# Designing a nanobody against a bacterial endonuclease

The target is an endonuclease, or possibly one domain of it, from an unclassified member of the Verrucomicrobiota. The site combines beta strands with neighbouring helices and loops, and the binder is a 124-residue nanobody.

Target sequence: MFHVYVLRSSKNGRRYIGSCQNIADRVRQHNNGVSKATRPGIPWSFIHTETFSTRAEAVRKEQYFKTGRGRDELNRLYW

Starting nanobody: QVQLVESGGGLVQPGGSLRLSCAASGFTDLIETYAWFRQAPGKEREGVSWLRTLVGSTTYVDSVKDRFTISRHNANNTVYLQMNMLKPEDTAIYYCAASRIWSARRPEEIFAYWGQGTQVTVSS

All structures here are predicted, and the binding outcomes are calculated from them rather than measured. Residues are numbered sequentially along each chain, not by an antibody convention. Each mutant is compared with the parent sequence, meaning the best design up to that point.

## L30G and E32S

Q: In the binder's CDR1 loop, Leu30 rests against target Met1, Thr51, Phe52 and Ser53, and Glu32 against target Thr49. What happens when both shrink, to glycine and serine?

A: The pair is predicted to improve binding greatly, and this mutant becomes the parent sequence. Gly30 only grazes Met1 and Thr51, while Ser32 hydrogen-bonds to Thr51. Binder Phe27 reaches Met1 and binder Trp102 reaches target His48, though some other contacts lapse. Smaller side chains may let the loop settle better, but neither replacement can be credited alone.

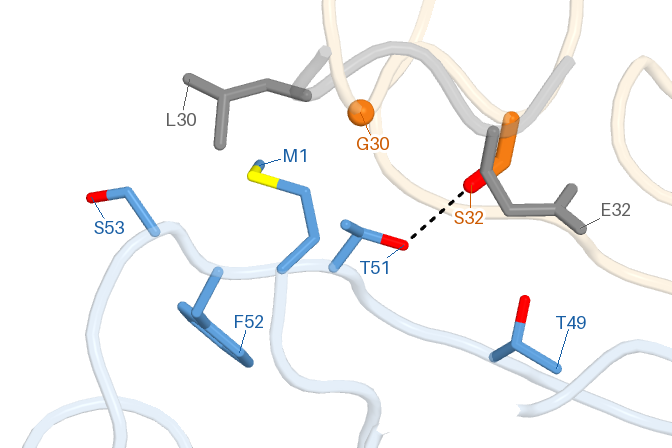
L30G and E32S near target Met1, Thr49 and Thr51 to Ser53, with old side chains gray, new ones orange and target residues blue. Dashes in these pictures mark polar contacts in a single prediction; the description keeps to bonds found in a majority of the models.

## S103L and A104W

Q: In CDR3, Ser103 hydrogen-bonds to target Tyr78, while Ala104 touches target Ile47 and pairs with its backbone. How do leucine and tryptophan fare here?

A: They are predicted to be very harmful. The complex cannot be modelled reliably, so new contacts are unknown. Losing the serine hydroxyl or crowding the backbone pairing could be responsible.

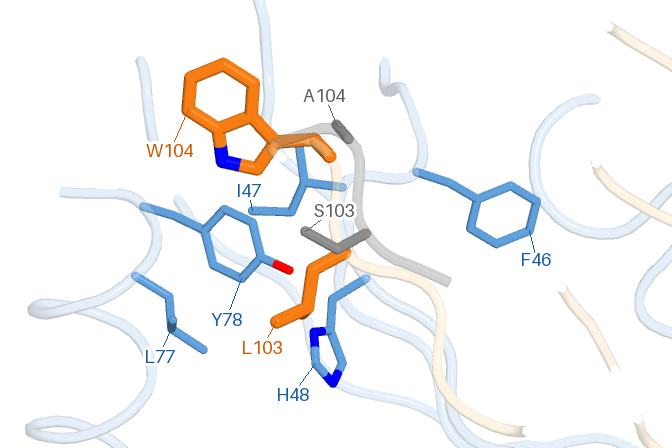
S103L and A104W overlaid on the earlier pose, beside target Phe46 to His48, Leu77 and Tyr78.

## S32Q and S103Q

Q: Binder Ser32 and Ser103 hydrogen-bond to target Thr51 and Tyr78, respectively. Can glutamine stand in for both?

A: This mutant is predicted to impair binding severely, and its placement is uncertain. Glutamine can form hydrogen bonds too, but may be too long for one or both positions.

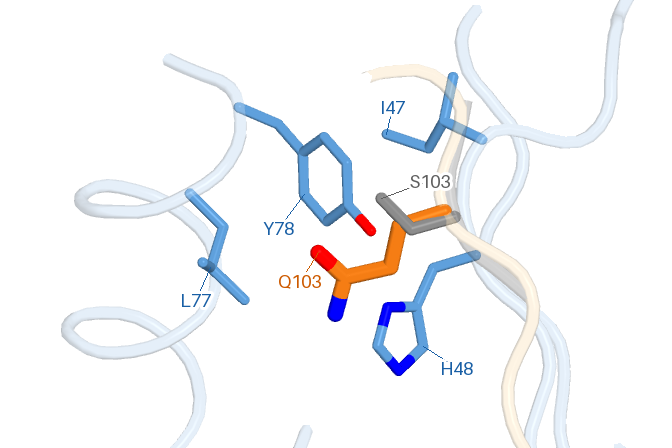
S103Q overlaid on the earlier pose, near target Ile47, His48, Leu77 and Tyr78.

## D29V and R52K

Q: Binder Asp29 currently has no consistent target contact, and Arg52 in CDR2 just brushes target Phe46 and Thr49. What do valine and lysine bring?

A: Together they are predicted to be very harmful. Val29 meets target Met1 and binder Ser103 packs against target Tyr78, while Lys52 makes no lasting contact. These small shifts do not explain so large a setback.

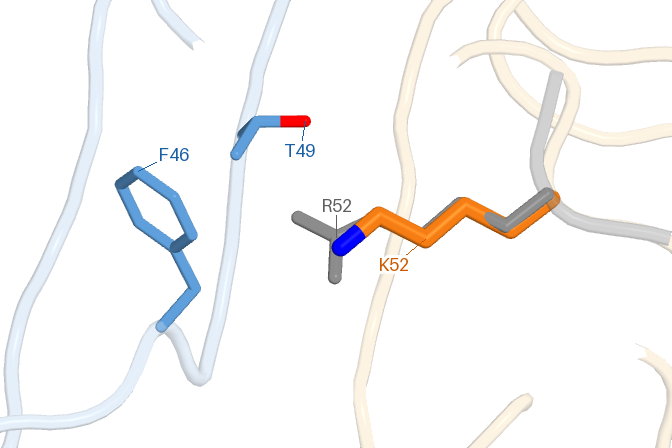
R52K beside target Phe46 and Thr49.

## R52V

Q: What if binder Arg52, with its faint contact with target Phe46 and Thr49, becomes valine as the only replacement?

A: Valine is predicted to impair binding sharply, and no dependable arrangement of the complex emerges. The position evidently matters more than its contacts suggest, perhaps because it helps shape the binding loops.

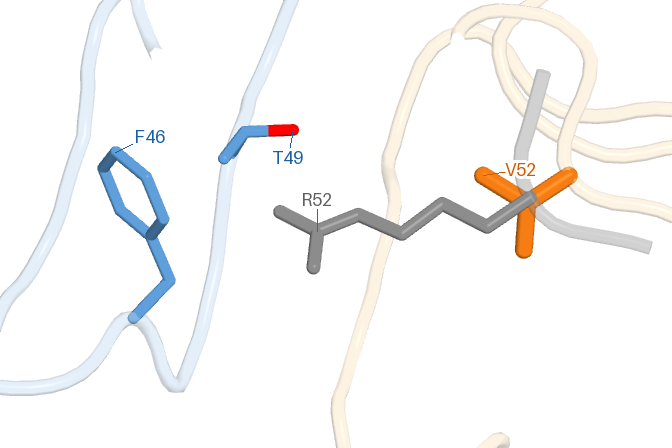
R52V beside target Phe46 and Thr49.

## R52H

Q: How does histidine compare with the same Arg52 at the fringe of target Phe46 and Thr49?

A: It is predicted to be helpful, and R52H enters the parent sequence. His52 only skims Thr49, but binder Asp29, Leu54 and Val55 regain contact with target Met1, His3 and Phe46, respectively, while binder Trp102 loses target His48. A compact polar ring may let its neighbours sit closer.

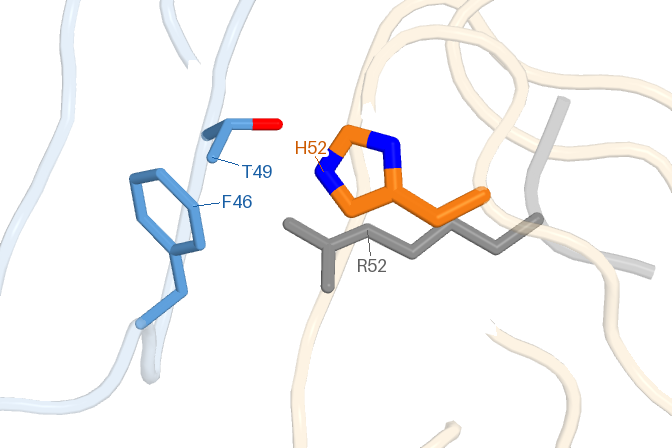
R52H beside target Phe46 and Thr49.

## S32Q and H52N

Q: Binder Ser32 bonds to target Thr51, and His52 lightly touches target Thr49. What follows from glutamine at 32 and asparagine at 52?

A: The combination is predicted to impair binding greatly. Gln32 packs against and hydrogen-bonds to both threonines, but Asn52 has no regular contact, and binder Asp29 and Leu54 lose target Met1 and His3. The local gain may come at the expense of the surrounding fit.

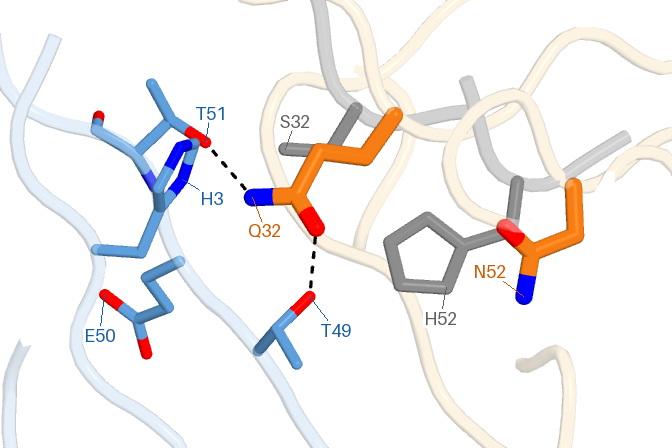
S32Q and H52N near target His3, Thr49, Glu50 and Thr51.

## I101S

Q: Ile101 in CDR3 lies against target Glu50. What is the effect of a small, polar serine?

A: Serine is predicted to be very harmful. It makes only glancing contact with target His48, Thr49 and Glu50, and added contacts from binder Trp102 and Arg105 do not compensate. Isoleucine probably covers the nonpolar stem of Glu50, and its branched shape may favor an extended backbone.

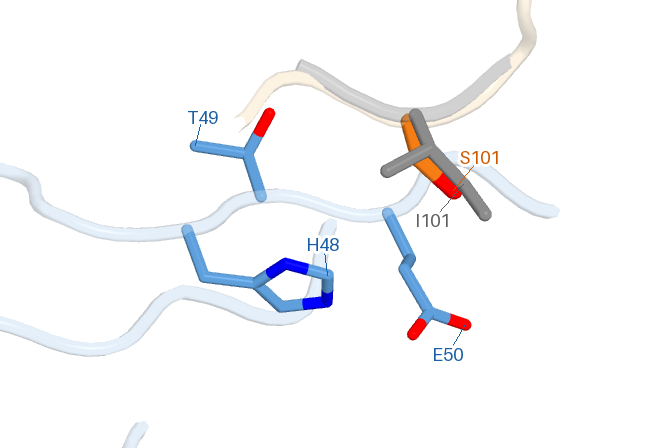
I101S beside target His48, Thr49 and Glu50.

## I101H and S103Y

Q: Binder Ile101 contacts target Glu50, and Ser103 bonds to target Tyr78. How do the rings of histidine and tyrosine fare in their places?

A: This mutant is predicted to impair binding heavily and has no trustworthy modelled position. The rings may crowd this stretch of CDR3, though their separate effects are unknown.

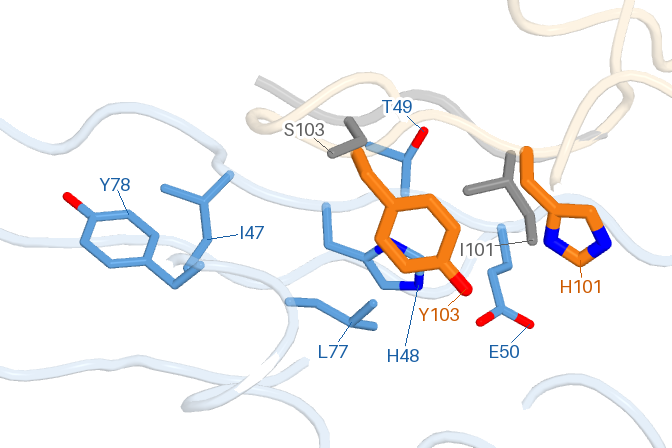
S103Y and I101H near target Ile47 to Glu50, Leu77 and Tyr78.

## I101M and R105A

Q: Binder Ile101 sits on target Glu50, while Arg105 lies against target Tyr78 and hydrogen-bonds to the backbone of target Leu77. What do methionine and alanine do?

A: The pair is predicted to be very harmful. Met101 and Ala105 keep the packing partners, but the bond to Leu77 disappears. That loss is a plausible cause, as is exchanging branched isoleucine for flexible methionine.

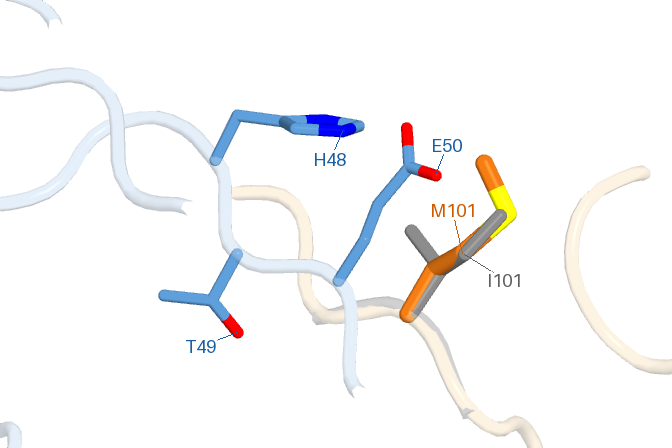
I101M beside target His48, Thr49 and Glu50.

## R100Q and I101N

Q: Binder Arg100 pairs its backbone with that of target Thr51, next to Ile101 on target Glu50. What happens with glutamine and asparagine?

A: They are predicted to impair binding severely, leaving the binder's orientation in doubt. As with serine, a polar residue at 101 may remove useful packing, although R100Q could contribute too.

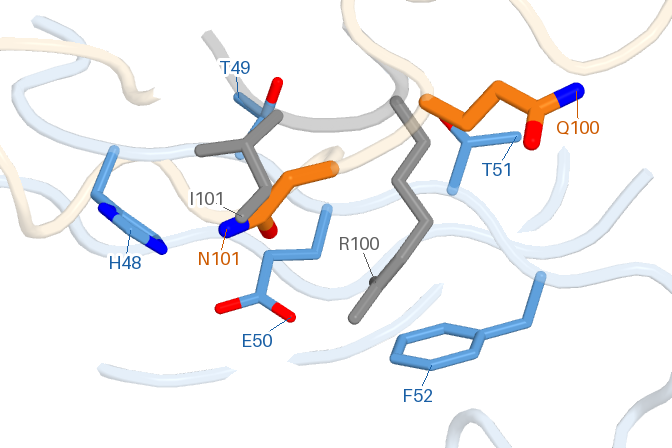
R100Q and I101N overlaid on the earlier pose, along target His48 to Phe52.

## D29E and W102F

Q: Binder Asp29 touches target Met1, while Trp102 covers target Phe46 and Ile47 and shares a backbone hydrogen bond with target Thr49. How do glutamate and phenylalanine compare?

A: The mutant is predicted to be harmful. Glu29 still touches Met1, and Phe102 keeps the tryptophan's contacts while adding packing on target His48 and Thr49. The contacts alone offer no explanation.

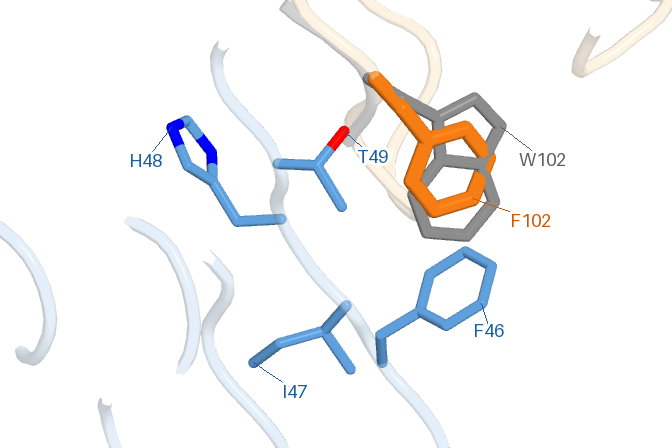
W102F beside target Phe46 to Thr49.

## L54Q and A104I

Q: Leu54 in CDR2 rests on target His3 and Ile23, and binder Ala104 both touches and backbone-pairs with target Ile47. What comes of glutamine at 54 and isoleucine at 104?

A: These replacements are predicted to improve binding, and both join the parent sequence. Gln54 keeps the same partners, while Ile104 retains its Ile47 contacts and reaches target Tyr78. Binder His52 now hydrogen-bonds to target Thr49, and Trp102 regains target His48. Isoleucine may fill space between strand and helix, and glutamine may suit polar His3, but their shares cannot be separated.

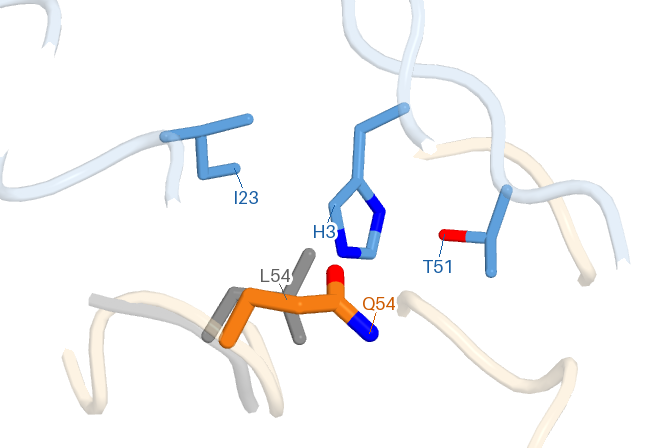
L54Q near target His3, Ile23 and Thr51.

## D29E

Q: Binder Asp29 touches target Met1. What does lengthening it to glutamate do by itself?

A: It is predicted to be harmless but no gain, so the parent sequence stays. Glu29 keeps both the charge and the contact. This points to W102F as the likelier problem in the earlier pair, although the parent then was different.

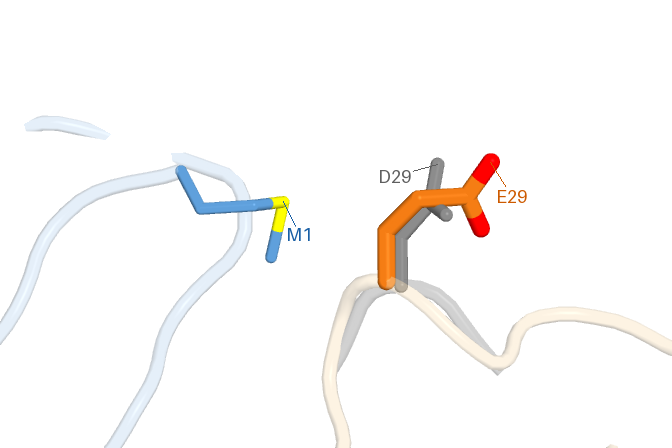
D29E beside target Met1.

## S32E and Q54L

Q: Binder Ser32 bonds to target Thr51, and Gln54 lies against target His3 and Ile23. What if both return to their starting residues?

A: The reversal is predicted to impair binding greatly. Leu54 keeps the same partners, and Glu32 packs and hydrogen-bonds along target Thr49, Glu50 and Thr51. However, binder His52 loses its bond to Thr49, and Val55 leaves target Phe46. A long side chain at 32 may displace its neighbours, and this one also puts negative charge near Glu50.

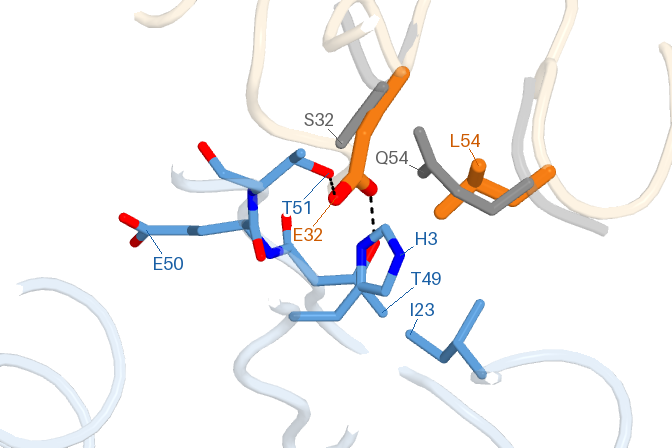
S32E and Q54L near target His3, Ile23 and Thr49 to Thr51.

## D29E and Y34F

Q: Binder Asp29 contacts target Met1, whereas Tyr34 in CDR1 has no consistent target partner. What results from glutamate and phenylalanine?

A: The pair is predicted to be harmless, without benefit, and is not kept. Glu29 stays on Met1 and Phe34 makes no regular contact, so the tyrosine hydroxyl seems dispensable.

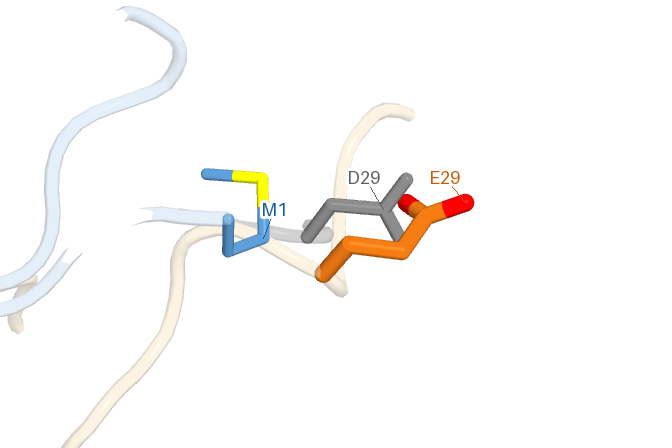
D29E beside target Met1.

## D29E and P107D

Q: Binder Asp29 touches target Met1, and Pro107 in CDR3 makes no lasting target contact. What happens with glutamate at 29 and aspartate at 107?

A: This mutant is also predicted to be harmless, and the parent sequence stands. Glu29 keeps Met1, though binder Trp102 loses target His48. Asp107 finds no steady partner, which may be why its charge is tolerated.

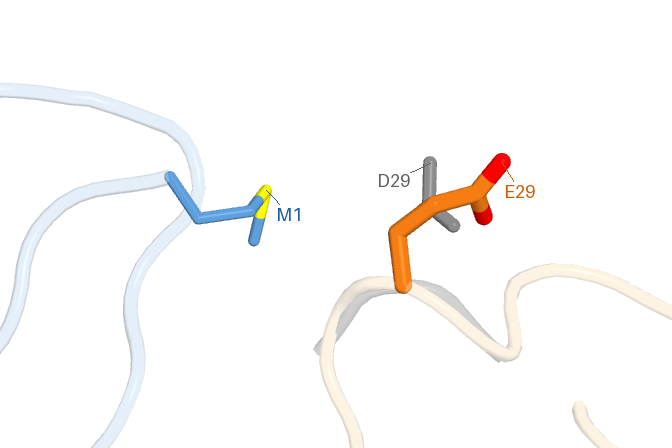
D29E beside target Met1.

## What this target wants from a binder

The best design carries L30G, E32S, R52H, L54Q and A104I. It is predicted to improve binding greatly over the start, and its interface is modelled with confidence.

Final nanobody: QVQLVESGGGLVQPGGSLRLSCAASGFTDGISTYAWFRQAPGKEREGVSWLHTQVGSTTYVDSVKDRFTISRHNANNTVYLQMNMLKPEDTAIYYCAASRIWSIRRPEEIFAYWGQGTQVTVSS

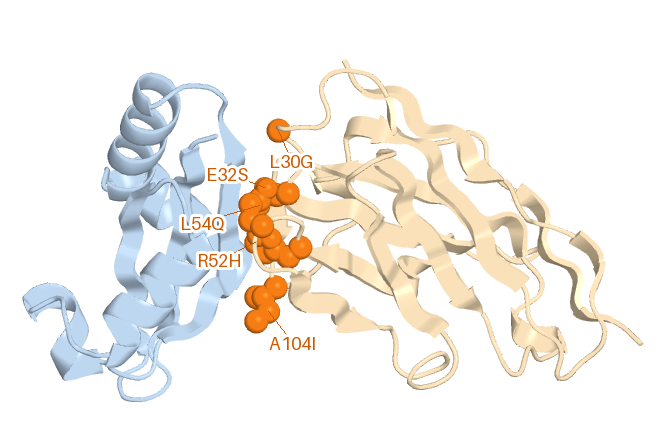
The whole final complex, with the target pale blue, the binder pale orange and side chains that differ from the start as orange spheres.

The predictions favor a CDR3 that runs along the target's strand, with binder positions 100, 102 and 104 pairing with the backbone of target Thr51, Thr49 and Ile47. They favor branched, nonpolar Ile101 on target Glu50 and a broad Trp102 over target Phe46 to His48. At the target's helix, the preferred combination has small Ser103 bonding to Tyr78, Ile104 packing against it, and Arg105 reaching the Leu77 backbone.

Around this core, the predictions favor small binder residues at 30 and 32, with Ser32 bonding to target Thr51. His52 is the best residue tried beside target Thr49, and Gln54 and Val55 cover target His3, Ile23 and Phe46. Conservative replacements at 29 and 34, and aspartate at 107, appear tolerated.

The predictions argue against serine at 101 and valine at 52. Long side chains at 32, larger ones at 103 and tryptophan at 104 also look risky, though these were only changed in pairs. Extra contacts at one residue are a poor guide to predicted binding, especially when its neighbours lose theirs.